The target is a PilZ domain-containing protein from Gammaproteobacteria. Its binding site spans an N-terminal segment, a loop, and an exposed strand leading into a helix.

Target sequence: MPIEQRWSERKPIEMDVALYYPPVGTIMGRTRDISLEGMFVRTHGAELPVEAELQVSFVSEGQTRTHEHRMPAYVVHGSDEGVGLMLRHVDYSDFYALRYMITAA

Starting minibinder, 83 residues: NKYRLAIYLFPAKIGGKEVRAALLLPDQEEDNREVKRILREYGVPFRKLVVTFKSEEEYRRFLKEDGVTREKPIEELKRILNQ

Here is the predicted structure of the unmutated complex.
């Protein structure tokens, strides 16, 4: 089937992330929800303009070591709670990590 | 790196149920233009994600392993949107 239903569902996955946004620096946050296309990150009121380009990073556990996954993202909306981020381009290893978390949840 | 997969995410109604659908196809300009044209013609909002693979072997394995078929994905898109 060329159309897949299971891939775009947002899951209420909470994890620590770092947002690397050069005009500000590093902003620590915690996700509220994650999908294959993006995430909502609670930032405790950090201001990030819509269309801001940044890198979002999280760490996943491997059998022998942890792996950092760092992906370009952009802001699609913001609020006092946090920011909605969208992904445009990912390499497969980062995409696989996202898919693994979403399907394991 | 030239092995890229386009993923189009859009709302759809499949089997009477509203879902967030994903259409997967090789990231080729001609196909991308046609998919976007169809989605816009039907007034369907969408987002595009591109996944980049290190090699052809990794890319082909992913397509086979996930059960995604490349045969007539644009025809299937039209079929679903015409429901």
């Amino acid at each position: 089937m060329p159309i897949e239903q299971r891939w775009s569902e947002r899951k209420p996955i909470e994890m620590d992330v770092a947002l690397y946004y050069p005009p500000v620096g590093t902003i620590m946050g915690r996700t509220r929800d994650i999908s294959l296309e993006g995430m909502f990150v609670r930032t405790h009121g950090a201001e990030l303009p819509v269309e801001a380009e940044l890198q979002v990073s999280f760490v996943s556990e491997g059998q022998t070591r942890t792996h950092e996954h760092r992906m370009p993202a952009y802001v699609v909306h913001g609020s006092d709670e946090g920011v909605g981020l969208m992904l445009r381009h990912v390499d497969y290893s980062d995409f696989y990590a996202l898919r693994y978390m979403i399907t394991a949840a | 790196n030239k092995y890229r997969l386009a993923i189009y995410l859009f709302p759809a109604k499949i089997g009477g149920k509203e879902v967030r659908a994903a259409l997967l196809l090789p990231d080729q300009e001609e196909d991308n233009r046609e998919v976007k044209r169809i989605l816009r013609e039907y007034g369907v909002p969408f987002r595009k994600l591109v996944v980049t693979f290190k090699s052809e072997e990794e890319y082909r394995r992913f397509l086979k392993e996930d059960g995604v078929t490349r045969e007539k994905p644009i025809e299937e898109l039209k079929r679903i949107l015409n429901q």

At the start, the binder's second strand lay along target Pro2 to Ser8 and reached loop residue Glu37. Its third strand paired with the target backbone from Arg88 to Tyr92, near target Phe95. All structures and binding effects described here were computed, and however plausible, none was measured.

## Variant 1: T52P

T52P scored below the starting design. Binder Thr52, in the third strand, had made backbone hydrogen bonds with target Val90 and Tyr92. The variant could not be placed reliably, but proline lacks an amide hydrogen and probably interrupted this pairing.

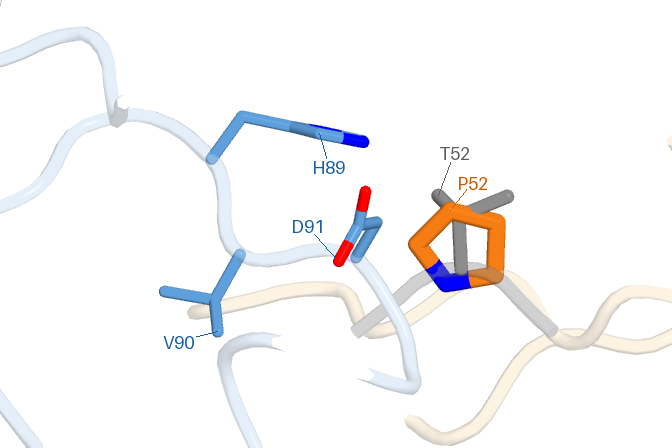
T52P is shown with the old side chain in gray, the new in orange, and target His89, Val90 and Asp91 in blue. The close-ups each come from a single predicted structure, whose polar contacts are dashed; only those that persist from model to model count as bonds in the text.

## Variant 2: V51W

With V51W, predicted binding was greatly reduced. Third-strand Val51 had nestled against target Val90, Tyr92 and Phe95. Tryptophan was presumably too large for that space, although no dependable structure emerged to show it.

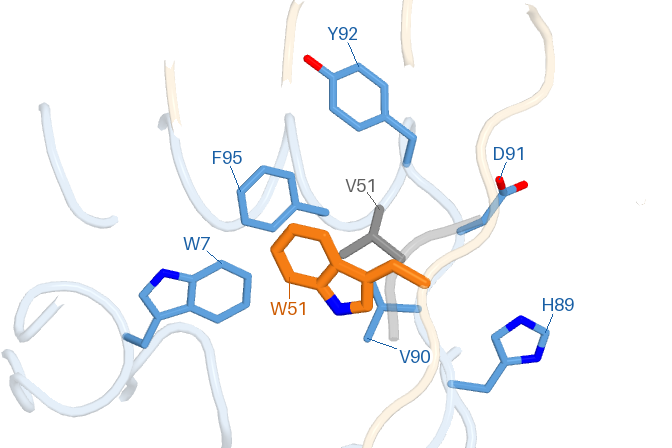
V51W is shown among target Val90, Tyr92 and Phe95.

## Variant 3: L49Y

L49Y made the modelled interaction much weaker. Binder Leu49, on the same strand, had touched target Leu87, Arg88, Val90 and Phe95. The new arrangement was uncertain, but a rigid ring with a hydroxyl may fit poorly in this largely nonpolar patch.

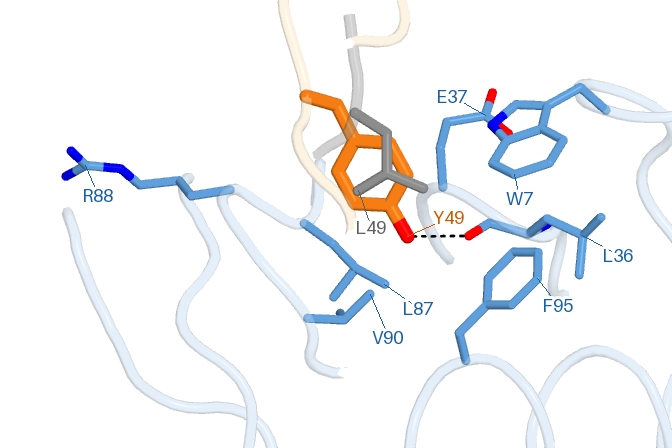
L49Y appears beside target Leu87, Arg88, Val90 and Phe95.

## Variant 4: L24F/E76V

L24F/E76V scored far above the start and became the best design so far. Second-strand Leu24 had rested on target Trp7, whereas phenylalanine reached Arg6 and Phe95. In the binder's third helix, Val76 met target Ile3 where glutamate had met Pro2. Binder Arg20 also gained hydrogen bonds to target Ser8. Better nonpolar packing is a likely cause, though neither change was tested alone.

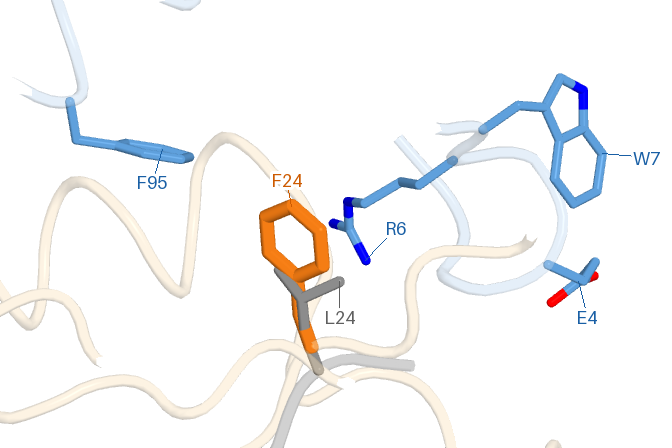
L24F is drawn with target Arg6, Trp7 and Phe95.

## Variant 5: F53V

F53V was predicted to destabilize the complex severely. This binder loop residue still touched target Tyr92, but the binder shifted and its second strand lost backbone bonds to target Arg6 and Ser8. The larger ring may have helped hold the whole binder in position.

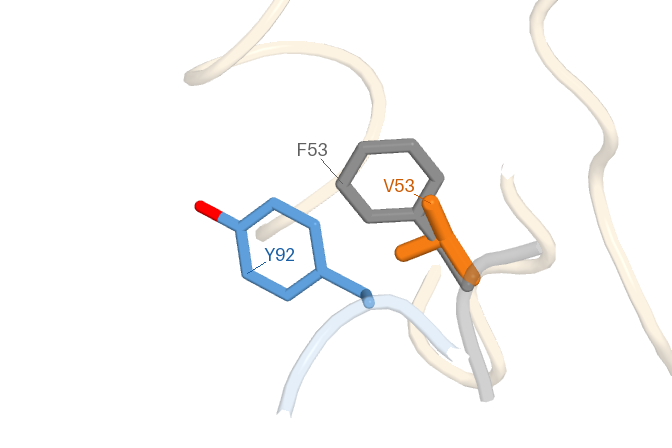
F53V is shown next to target Tyr92.

## Variant 6: L9F

Predicted binding improved with L9F, which was carried forward. First-strand Leu9 had contacted target Glu37, and phenylalanine extended this to Ser8 and Leu36. The broader coverage apparently outweighed a lost hydrogen bond between binder Arg20 and target Ser8. Arg20 also no longer sat near the like charge of target Arg10.

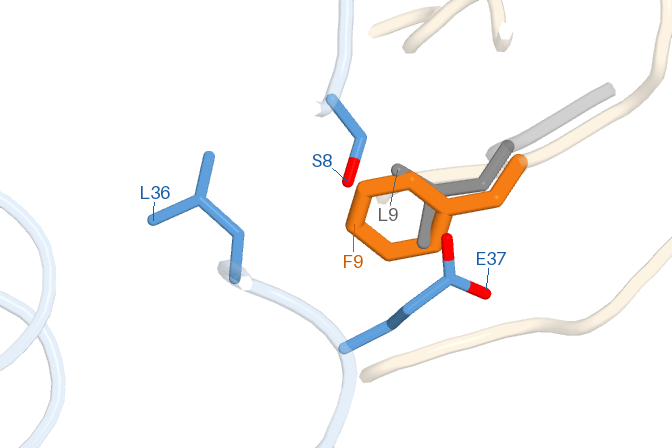
L9F appears with target Ser8, Leu36 and Glu37.

## Variant 7: A22W

A22W scored far below the best design so far. Second-strand Ala22 had formed a backbone hydrogen bond with target Arg6, whereas tryptophan only leaned against that residue. Binder Phe24 also lost target Phe95, suggesting that the bulk pried this region apart.

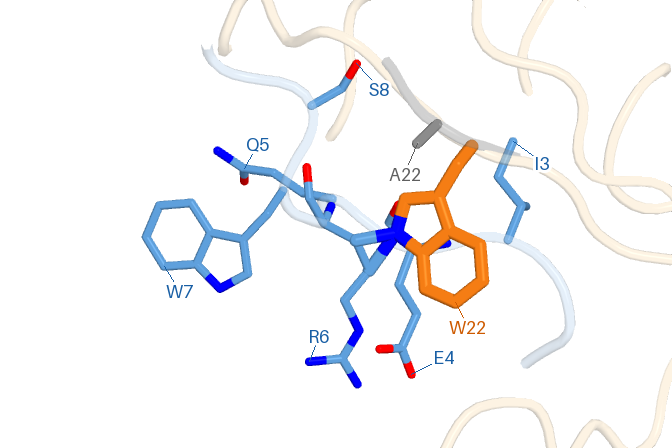
A22W is drawn along target Ile3 to Ser8.

## Variant 8: V51W/T52N

The modelled interaction became much weaker with V51W/T52N. Binder Asn52 kept threonine's backbone bonds, and Trp51 added a contact with target Leu36, but binder Ile7, Phe24 and Leu49 all lost target Phe95. Crowding by tryptophan is the likelier cause, since V51W had also fared badly alone.

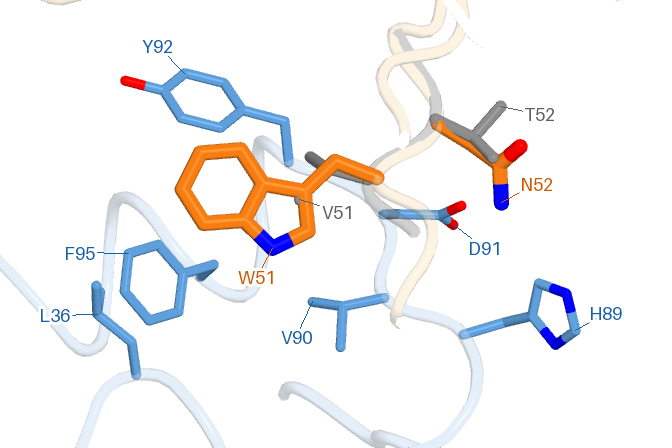
V51W/T52N is shown with target Leu36, Val90, Tyr92 and Phe95.

## Variant 9: F9N/A22W

F9N/A22W sharply reduced predicted binding, and no trustworthy placement was obtained. Asparagine removed the binder ring that had covered target Ser8, Leu36 and Glu37, while tryptophan repeated an unfavorable change beside target Arg6. The cost of F9N itself could not be separated out.

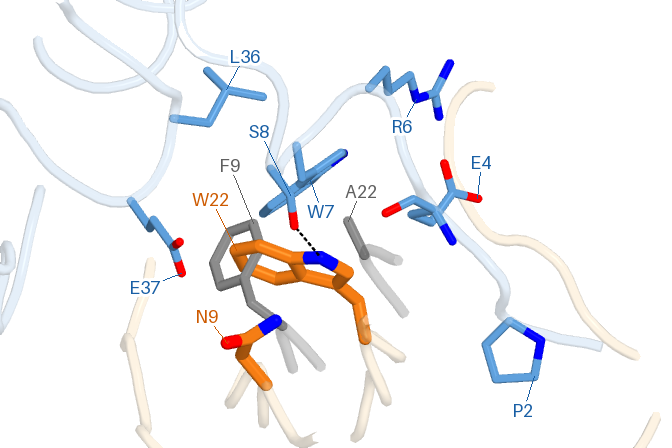
F9N/A22W appears near target Arg6, Trp7, Ser8, Leu36 and Glu37.

## Variant 10: F53I/E58D

F53I/E58D scored far below the best design so far. Both smaller side chains, in the binder's loop and second helix, still touched target Tyr92, while binder Asp66 lost its salt bridge to target Arg6. Poorer coverage of the tyrosine would fit the F53V result, though E58D may have contributed.

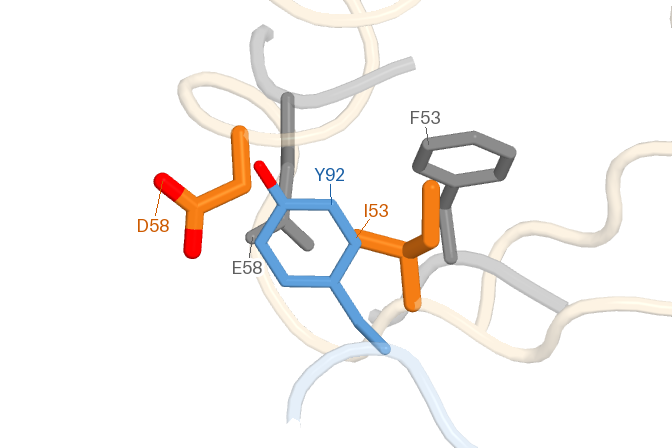
F53I/E58D is drawn around target Tyr92.

## Variant 11: E18K/A21V

E18K/A21V left predicted binding essentially unchanged and was not kept. On the binder's second strand, position 18 made no lasting target contact with either charge. Binder Ala21 had only grazed target Arg6 and Trp7, and valine grazed Arg6, so little seemed to be at stake.

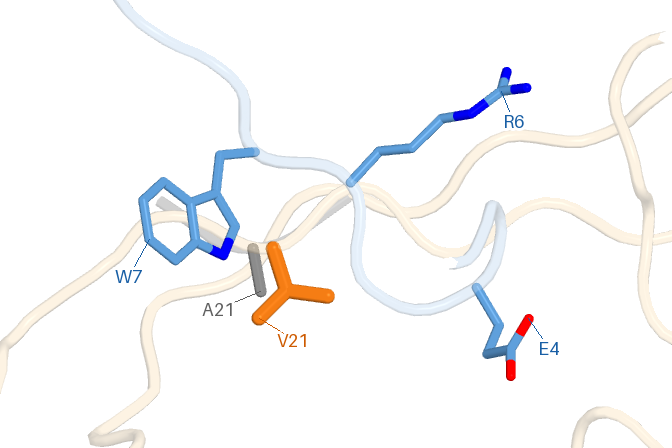
A21V is shown near target Glu4, Arg6 and Trp7.

## Variant 12: R20N/V50W

R20N/V50W weakened the modelled interaction. Second-strand Asn20 offered target Glu37 a hydrogen bond in place of arginine's salt bridge, although binder Arg47 gained a bridge there. Third-strand Trp50 kept valine's backbone pairing and its contact with target His89. Elsewhere, binder Leu49 lost target Phe95, and binder Asp66 lost its bridge to target Arg6. Either change could have been responsible.

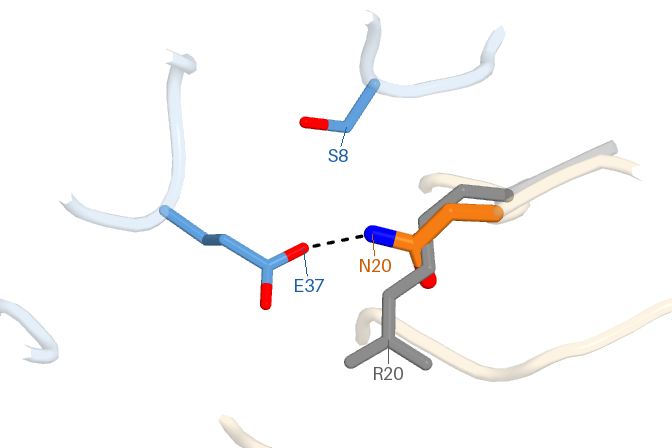
R20N appears beside target Ser8 and Glu37.

## Variant 13: I14Y/L23I

I14Y/L23I scored about level with the best design so far and was set aside. First-strand Ile14 had brushed target Glu4, whereas tyrosine settled against Trp7. Second-strand position 23 lost a faint contact with target Ile3. The added aromatic contact brought no evident net benefit.

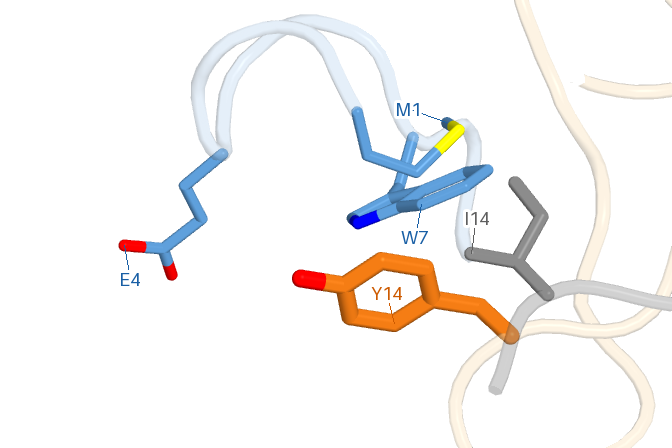
I14Y is drawn with target Met1, Glu4 and Trp7.

## Variant 14: P73A/R79Y

P73A/R79Y was predicted to stabilize the complex, and both changes were kept. Neither new residue in the binder's third helix held a steady contact with the target, and Arg79's salt bridge to target Glu4 disappeared. Binder Glu71 no longer lay near the like charge of Glu4, and binder Arg47 gained a bridge to target Glu37. The effect may have been indirect, as the changed residues' own contacts do not explain it.

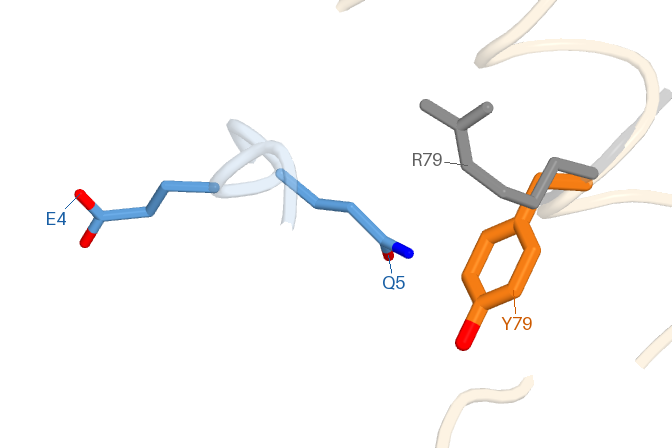
R79Y is shown near target Glu4 and Gln5.

## Variant 15: I80M

Predicted binding was about the same with I80M, which was not retained. In the binder's third helix, methionine just reached target Arg6, where isoleucine had made no lasting contact. The bridge from binder Arg47 to target Glu37 vanished without apparent cost, suggesting that it mattered little.

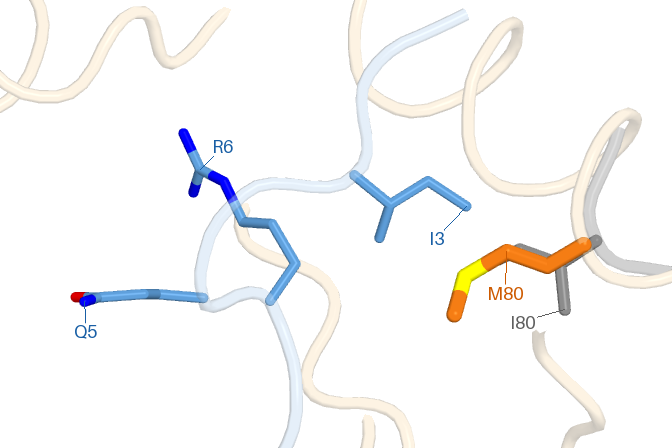
I80M appears with target Ile3, Gln5 and Arg6.

## Variant 16: T52S/I80V

T52S/I80V made no appreciable difference to the modelled interaction and was not adopted. Binder Ser52 preserved the backbone bonds to target Val90 and Tyr92 and added a hydrogen bond to His89, while binder position 80 stayed off the interface. Taken with the proline result, this suggests that position 52 served mainly through its backbone.

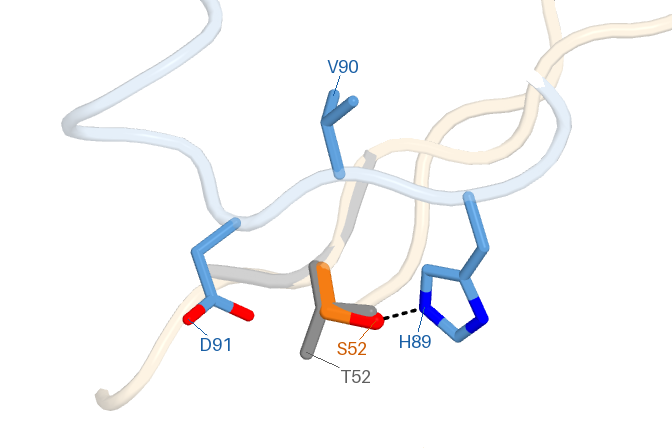
T52S is drawn beside target His89, Val90 and Asp91.

## Variant 17: A22V/D66K

A22V/D66K greatly reduced predicted binding. Second-helix Asp66 had formed salt bridges with target Arg6 and Arg99, whereas lysine paired with Glu4. The binder shifted, with the backbone bond at its position 22 moving from target Arg6 to Glu4. Charge reversal and extra bulk on the strand were both plausible causes.

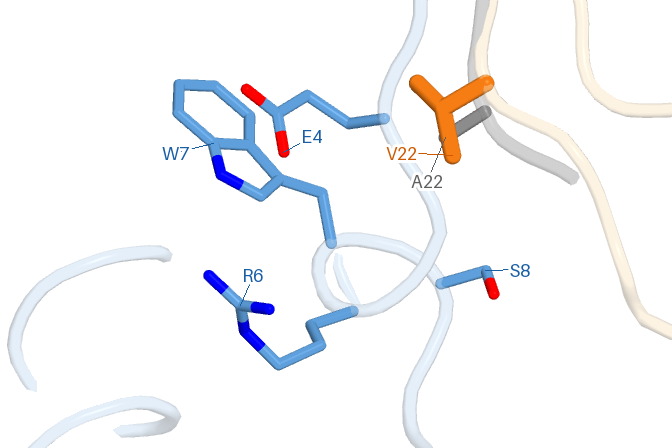
A22V is shown with target Glu4, Arg6, Trp7 and Ser8.

## Variant 18: F53Q

F53Q scored far below the best design so far. Glutamine still met target Tyr92, but the binder moved and its pairing with target Arg6 and Ser8 was disrupted, much as with valine. Every replacement tried at this loop position was consistent with a need for an aromatic ring.

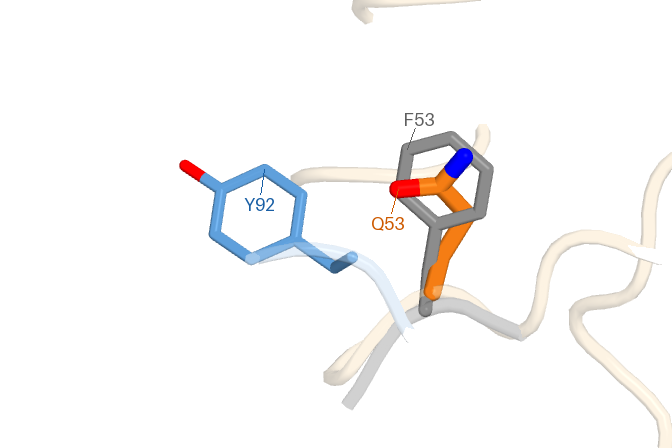
F53Q appears against target Tyr92.

## The best design and what the target favors

The best design overall was variant 14, which combined L9F/L24F/P73A/E76V/R79Y. It scored far above the start, and its interface was predicted with confidence.

Final sequence: NKYRLAIYFFPAKIGGKEVRAALFLPDQEEDNREVKRILREYGVPFRKLVVTFKSEEEYRRFLKEDGVTREKAIEVLKYILNQ

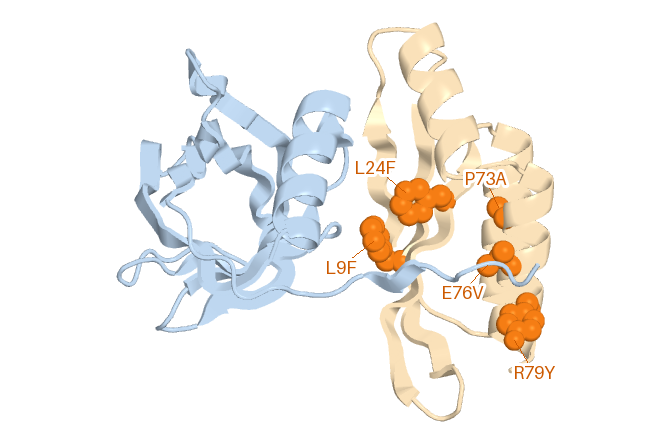
The final complex is shown with the target in pale blue, the binder in pale orange, and side chains that differ from the start as orange spheres.

The predictions favor a binder that pairs its backbone with two stretches of the target: binder positions 20 and 22 with target Ser8 and Arg6, and binder positions 50 and 52 with target Arg88 to Tyr92. Around target Val90 and Phe95, they favor the modest aliphatic side chains of binder Leu49 and Val51. Position 22 is best kept as alanine, while position 52 appears to accept threonine or serine.

Phenylalanine is favored at binder position 53 against target Tyr92, and at position 9 against target Ser8, Leu36 and Glu37. With support only from paired changes, the predictions also favor binder Phe24 between target Arg6 and Phe95, Val76 beside target Ile3, Arg20 opposite target Glu37, and Asp66 facing target Arg6 and Arg99. Binder Ala73 and Tyr79 are worth keeping together, though their role is unclear.

The choices to avoid in the binder are proline at 52, tryptophan at 22 or 51, tyrosine at 49, loss of the ring at 53, and probably a positive charge at 66.